User: A glutamate on one strand of this target meets three side chains of a nanobody at once. The target is a FIST domain-containing protein from Novosphingobium, possibly just one domain of it.

Target sequence: MMADTAQGKIIDAFKALFEADSDLSGIGIITDRSPDEAIADEEIPCIVISTEAWGFQNDFSQGQTRHELLINFEYIESSANVGIIGRKAQEVIAYMLAAIGSDPTLGGRLEDFDERDVAPPMDNGKSIGGSSLQGLCTFYTPRRDHFTIVGVGGATF

Starting nanobody: QVQLQESGGGLVAAGGSLRLSCAASGNIYDFRNMGWYRQAPGKERELVASITSFGRTAYADSVKGRFTISRDNAKNTVYLAMASLKPEDTAVYYCAASRRWIGFFYRYNPDAMQYWGQGTQVTVSS

Backbone model:
Amino acid sequence: MMADTAQGKIIDAFKALFEADSDLSGIGIITDRSPDEAIADEEIPCIVISTEAWGFQNDFSQGQTRHELLINFEYIESSANVGIIGRKAQEVIAYMLAAIGSDPTLGGRLEDFDERDVAPPMDNGKSIGGSSLQGLCTFYTPRRDHFTIVGVGGATF
Amino acid sequence: QVQLQESGGGLVAAGGSLRLSCAASGNIYDFRNMGWYRQAPGKERELVASITSFGRTAYADSVKGRFTISRDNAKNTVYLAMASLKPEDTAVYYCAASRRWIGFFYRYNPDAMQYWGQGTQVTVSS
């Protein structure tokens, strides 16, 4: 991952949030995996954080850009739990939402986080299963500076 | 009523190129996931390429770097540009779509797709 972009800082903040959460203990957080790259057995269980879409809109009156970043959190679990994967996946989705709820602005980086969709629990017919959460992050940067987040109260990140 | 119709298949020499098209009836923005799958005789249907409504793509390892999926919302059409074709690419190619976002597992599991075209034959001669 390219370090220090505003988007990277948001992804890293979600990683830190989940890694600190006791209910997500034991679940590895992966932030730099392309959708074409395999997840190794020793990396499971994990949550893969990735960007689905990114848009922005310039505000000339404030010298700022408002960003909307659609993020996927994809929980992957081993087939050893296949008989209960649906309930476990629902539980992990709930824990992720609770963790986000404990700091929904990521320390003032975001204006808002808006949970948008949950993919139903599925398996791949082989060795893994899981479920996914998608949400929208709204945040600001200075115009033409996508490395700095302008946060709540004028703090910068 | 969703209908998917493939076109552009045929016979091509190894090393050649083809472009498959899939015309969708209905509003293409309603399809959160679209993709191309293929099935060779005696084999299971497998993912070739997928694209989300926001344009995020994924490819099977066997076609990566040779095939490109794209989406033209103005024409309600998804395409598969196939280059450097090999005899092992010979199969019936199917267009598929889903209105639901299916997340990580859409790239592996054709059962997650709701709608299917009738298929178009691609034959690559050596």

How do they fit together?

Reply: All structures and binding effects here are computed predictions, not experimental findings. Numbering runs sequentially along each chain. That glutamate, the target's Glu52, meets Thr52, Phe54 and Arg56 of the binder's CDR2. In CDR3, Trp101 lies across the target's strands. Each step is compared with the parent sequence, the best design so far.

User: The first step puts lysine in place of Arg32 in CDR1, with tyrosine in place of Phe105 and phenylalanine in place of Tyr106 in CDR3. What happens?

Reply: This is expected to be a stronger binder and becomes the parent sequence. Lys32 keeps the salt bridge to target Asp117 but loses a hydrogen bond to Gln134. Positions 105 and 106, previously hardly engaged, settle in: Tyr105 against target Ile39, Val48, Glu74 and Ile76, and Phe106 against Met122 to Asn124 and Ile128 to Gly130. Burying both rings plausibly helps, though no mutation is tested alone.

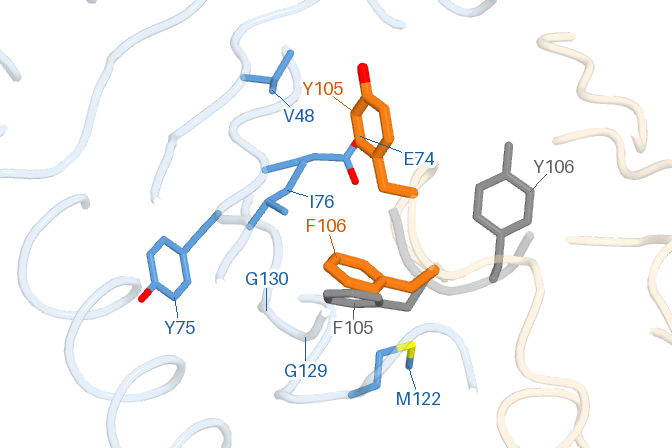
Tyr105 and Phe106 (orange) and the overlaid old side chains (gray), near target Val48, Glu74 and Met122 (blue). Only one of the repeated predictions is pictured each time, with dashes for its possible hydrogen bonds; the description keeps to bonds found in a majority of the models.

User: What about isoleucine in place of Gly103, in CDR3?

Reply: Expect a much weaker binder. Glycine only grazes target Glu74, Ala119 and Ser132. Isoleucine adds contacts, including Met122 and Gly130, but binder Asn109 loses a hydrogen bond to target Asp123, suggesting that the bulk displaces the loop.

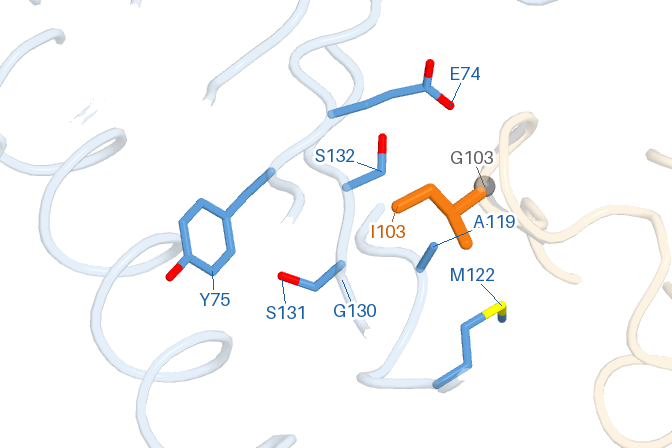
Isoleucine in place of Gly103, near target Glu74, Met122 and Ser132.

User: And arginine in place of Gly103?

Reply: It is expected to be a far weaker binder, with no reliable pose. Target Glu74 offers an opposite charge, but there is probably too little room.

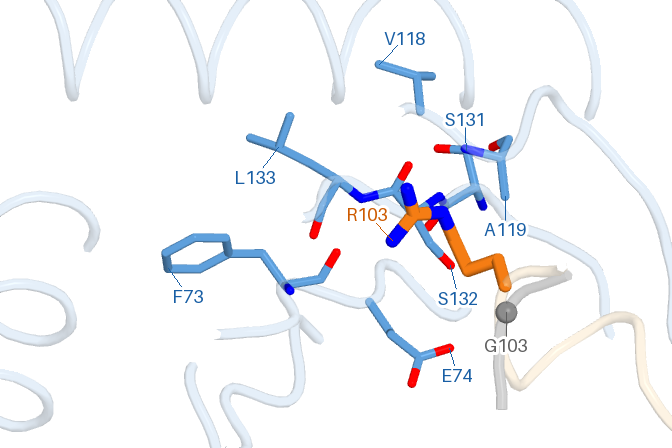
Arginine in place of Gly103, overlaid on the earlier pose near target Glu74 and Ser132.

User: Next come serine in place of Tyr29 in CDR1, serine in place of Thr52 in CDR2, and, in CDR3, leucine in place of Arg99 and asparagine in place of Asp111.

Reply: The prediction is a stronger binder, so all four carry forward. Ser52 keeps threonine's hydrogen bond to target Glu52, with less packing. The other three make no steady target contact before or after, so contacts leave the gain unexplained.

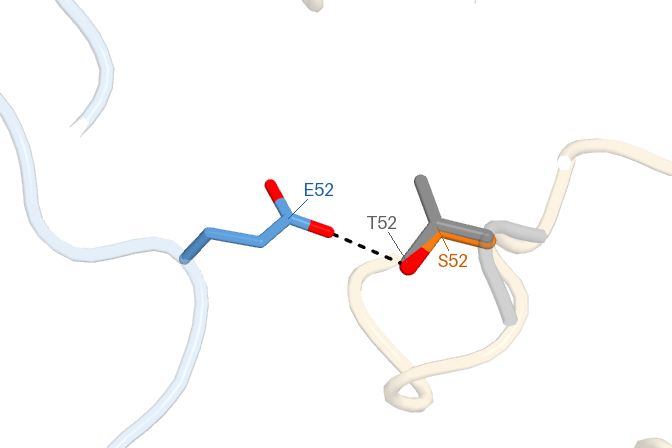
Serine in place of Thr52, beside target Glu52.

User: How does tryptophan in place of Gly103 fare?

Reply: A far weaker binder is expected, and no dependable pose emerges. Branched, charged and aromatic replacements all suffer, suggesting a need for glycine's small size or backbone flexibility.

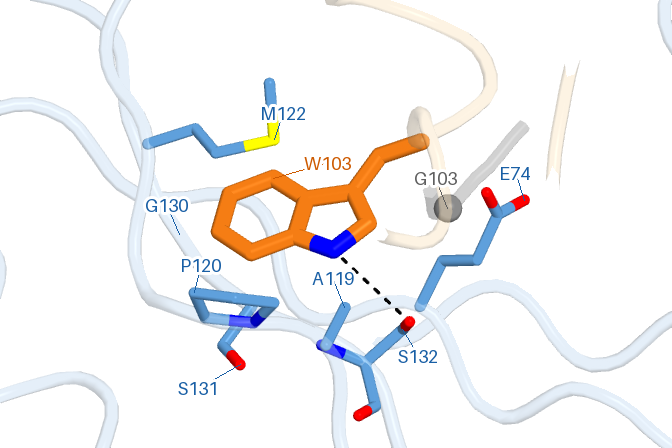
Tryptophan in place of Gly103, near target Glu74, Ala119 and Met122.

User: Suppose CDR3 takes aspartate in place of Phe104, asparagine in place of Tyr105, methionine in place of Phe106 and lysine in place of Arg107.

Reply: That is expected to be a much weaker binder, without a trustworthy pose. Three packing rings disappear together, including Phe104 against target Pro35. Aspartate might also repel target Glu74, but the effects cannot be separated.

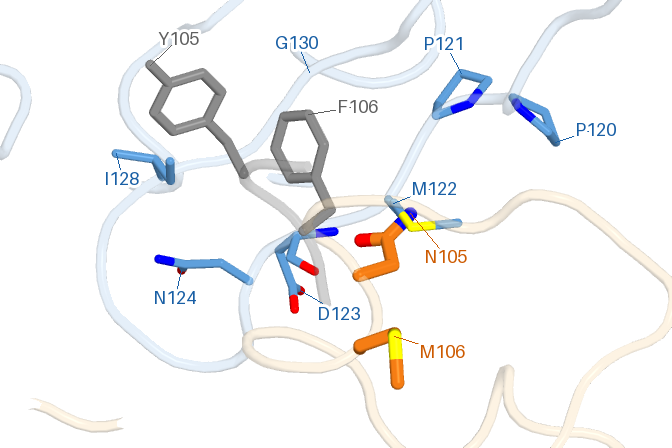
Met106 and Asn105, overlaid on the earlier pose near target Met122, Asn124 and Ile128.

User: What does lysine in place of Arg56 do in CDR2?

Reply: Predicted binding is about the same, and the parent sequence stays. Arginine hydrogen-bonds to target Ser50 and forms a salt bridge with Glu52. Lysine loses both but still rests on Glu52 and bonds to Thr51's backbone, which may compensate.

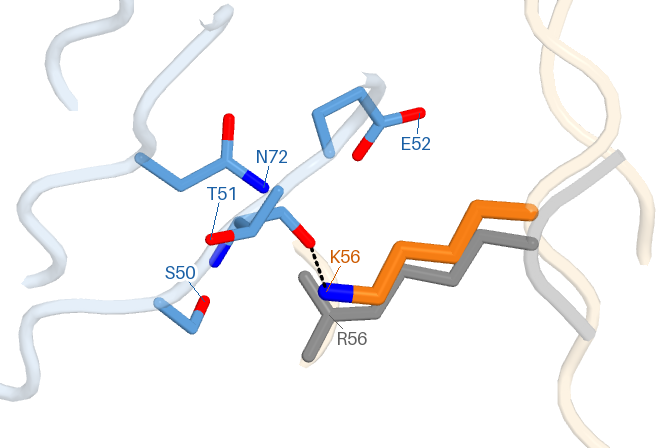
Lysine in place of Arg56, near target Ser50, Thr51 and Glu52.

User: Consider isoleucine in place of Phe54, histidine in place of Phe104 and lysine in place of CDR3's Tyr108.

Reply: Together they give a much weaker predicted binder. Ile54 keeps target Ala53 but loses Glu52 and Leu70, and Lys108 gives up tyrosine's contact with target Asn124. His104 gains a hydrogen bond to target Glu52, while binder Ser52 and Arg56 each lose one. CDR2's hold seems to loosen.

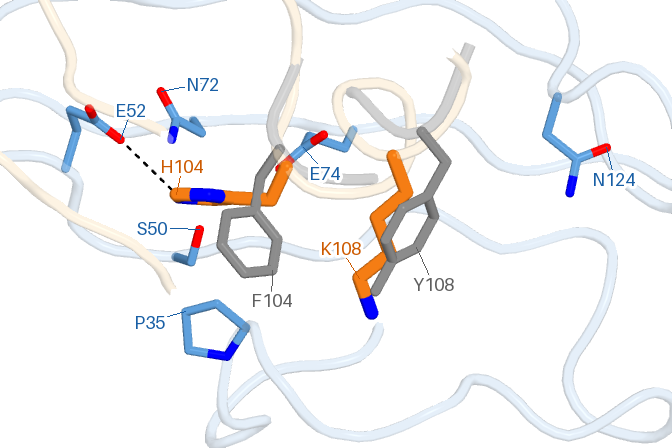
His104 and Lys108, with target Pro35, Glu52 and Asn124.

User: And valine in place of Arg107?

Reply: This one is expected to be a stronger binder and becomes the parent sequence. Arginine merely brushes target Glu52, valine makes no steady contact, and binder Tyr105 loses its backbone hydrogen bond to target Glu74. Contacts do not explain the gain; valine may favor the loop's bound shape.

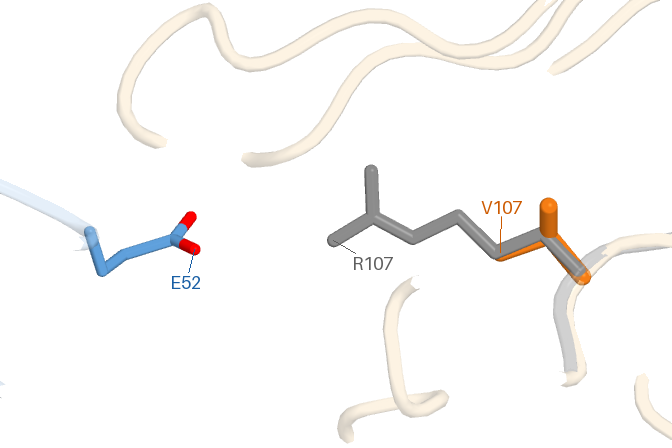
Valine in place of Arg107, with target Glu52.

User: The next step has arginine in place of Lys32, arginine in place of CDR2's Ser53, arginine in place of Leu99 and serine in place of Val107.

Reply: The model points to a far weaker binder. Arg32 regains its hydrogen bond to target Gln134, as does Tyr105 to target Glu74, while the other mutated positions make no steady contact. Binder Asn109 slips off target Gly125, which hardly explains so large a drop.

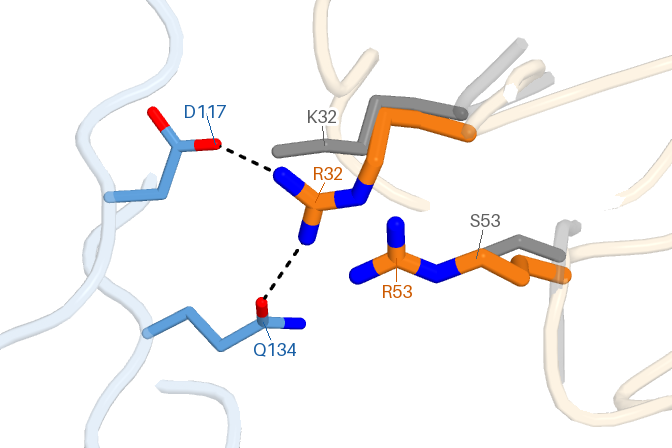
Arg32 and Arg53, with target Asp117 and Gln134.

User: What about leucine in place of Phe54, leucine in place of Phe106 and arginine in place of CDR3's Asn109?

Reply: A much weaker binder is predicted, with no settled pose. Asn109 hydrogen-bonds to both the side chain and backbone of target Asp123, a fit the longer arginine may not reproduce. The leucines also remove two flat packing surfaces, so the cause is uncertain.

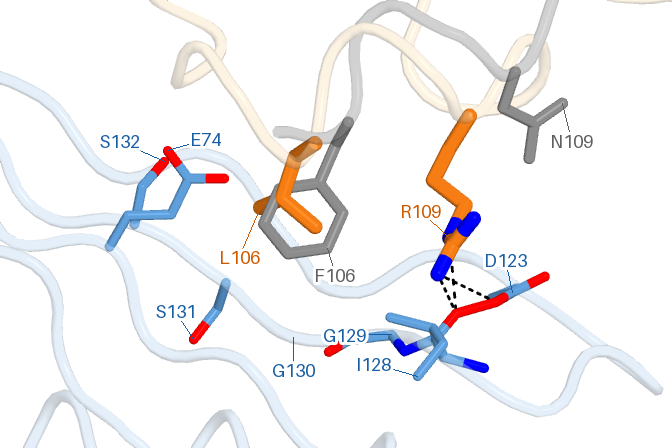
Leu106 and Arg109, near target Asp123, Ile128 and Gly130.

User: Now take arginine in place of Ser52, tyrosine in place of Phe54 and tyrosine in place of CDR3's Arg100.

Reply: This is expected to be a far weaker binder. Tyr54 keeps phenylalanine's contacts, and position 100 still has no steady partner. Arg52 forms a salt bridge with target Glu52, but binder Arg56 loses its own, plus its bond to target Ser50. The arginines may compete for one carboxylate.

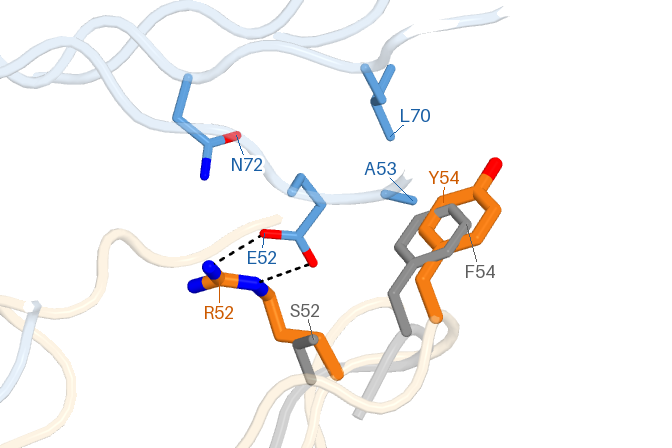
Tyr54 and Arg52, near target Glu52, Ala53 and Leu70.

User: Does phenylalanine in place of Tyr105 matter?

Reply: It is expected to be a weaker binder. Both rings contact target Ile39, Val48, Glu74 and Ile76, so packing does not explain the difference. The hydroxyl may suit this partly polar patch.

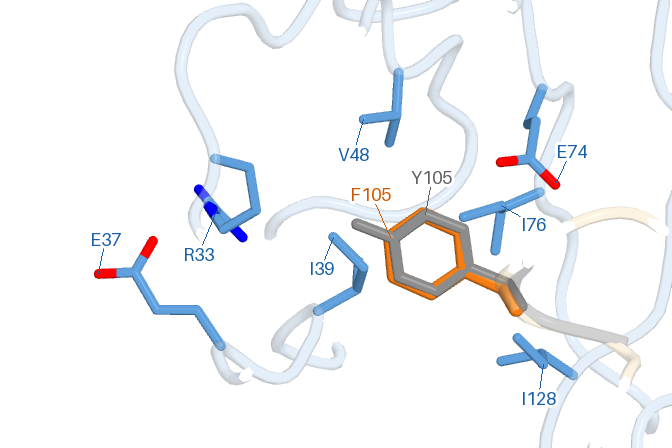
Phenylalanine in place of Tyr105, near target Ile39, Val48, Glu74 and Ile76.

User: And glutamine in place of Tyr105?

Reply: Here the expectation is a far weaker binder, lacking a credible pose. Glutamine is polar but probably cannot cover the target's isoleucines and valine as a ring does.

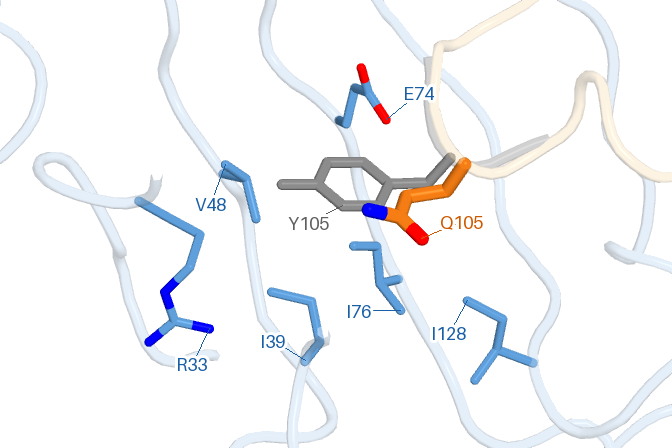
Glutamine in place of Tyr105, near target Ile39, Val48 and Ile76.

User: What follows from arginine in place of Phe54, lysine in place of Gly103, histidine in place of Phe104 and histidine in place of Phe106?

Reply: Predicted binding is much weaker, and the pose is unresolved. Three hydrophobic rings give way to polar groups, although losing Gly103 might suffice, given its single mutations.

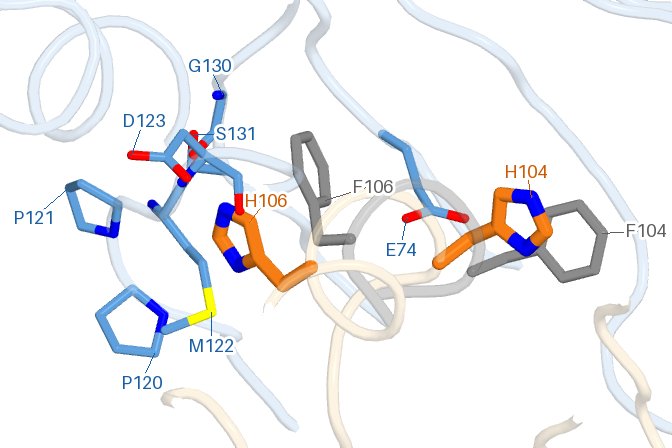
His106 and His104, overlaid on the earlier pose near target Glu74, Met122 and Gly130.

User: And phenylalanine in place of Ser52, glutamine in place of Trp101, arginine in place of Tyr105 and leucine in place of Phe106?

Reply: These are expected to make a far weaker binder, with no reliable placement. They remove serine's hydrogen bond and three rings, including Trp101, which covers target Asn72, Asp117 to Ala119 and Ser132 to Gln134. No single mutation can be blamed.

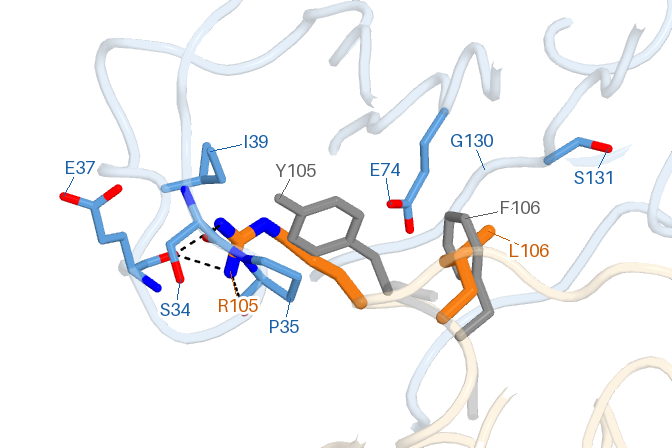
Leu106 and Arg105, near target Ile39, Glu74 and Gly130.

User: Which design comes out best, and what does this target want?

Reply: The best is the parent sequence that gains Val107, expected to be a far stronger binder than the start, with moderate confidence in its modelled interface.

Final sequence: QVQLQESGGGLVAAGGSLRLSCAASGNISDFKNMGWYRQAPGKERELVASISSFGRTAYADSVKGRFTISRDNAKNTVYLAMASLKPEDTAVYYCAASLRWIGFYFVYNPNAMQYWGQGTQVTVSS

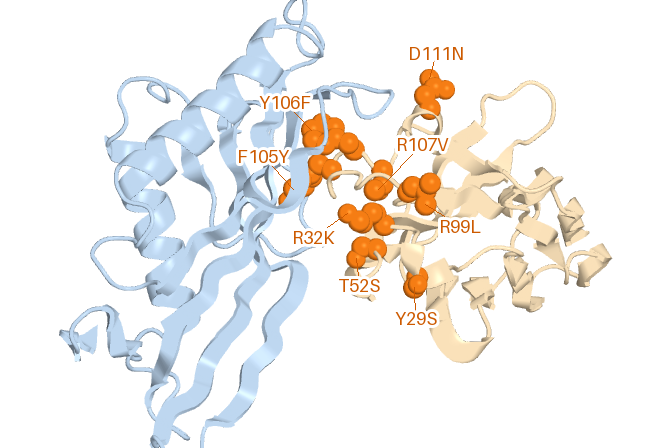
The final complex, target pale blue and binder pale orange, with side chains that differ from the start as orange spheres.

The predictions favor an aromatic CDR3, with Trp101 across the target's strands, Phe104 on its Pro35, Tyr105 by its Val48 and Ile76, and Phe106 along its Met122 loop. Among these, only position 105 is tested alone, and it prefers tyrosine. Binder Gly103 should stay, and valine is favored over arginine at 107.

Around that core, the favored design pairs Lys32 with target Asp117 and Asn109 with target Asp123. Target Glu52 takes a small hydroxyl side chain at binder position 52, a ring at 54, and arginine or lysine at 56. The predictions argue against bulk at 103, stripping out the rings, or assuming that extra positive charge helps simply because the site is acidic.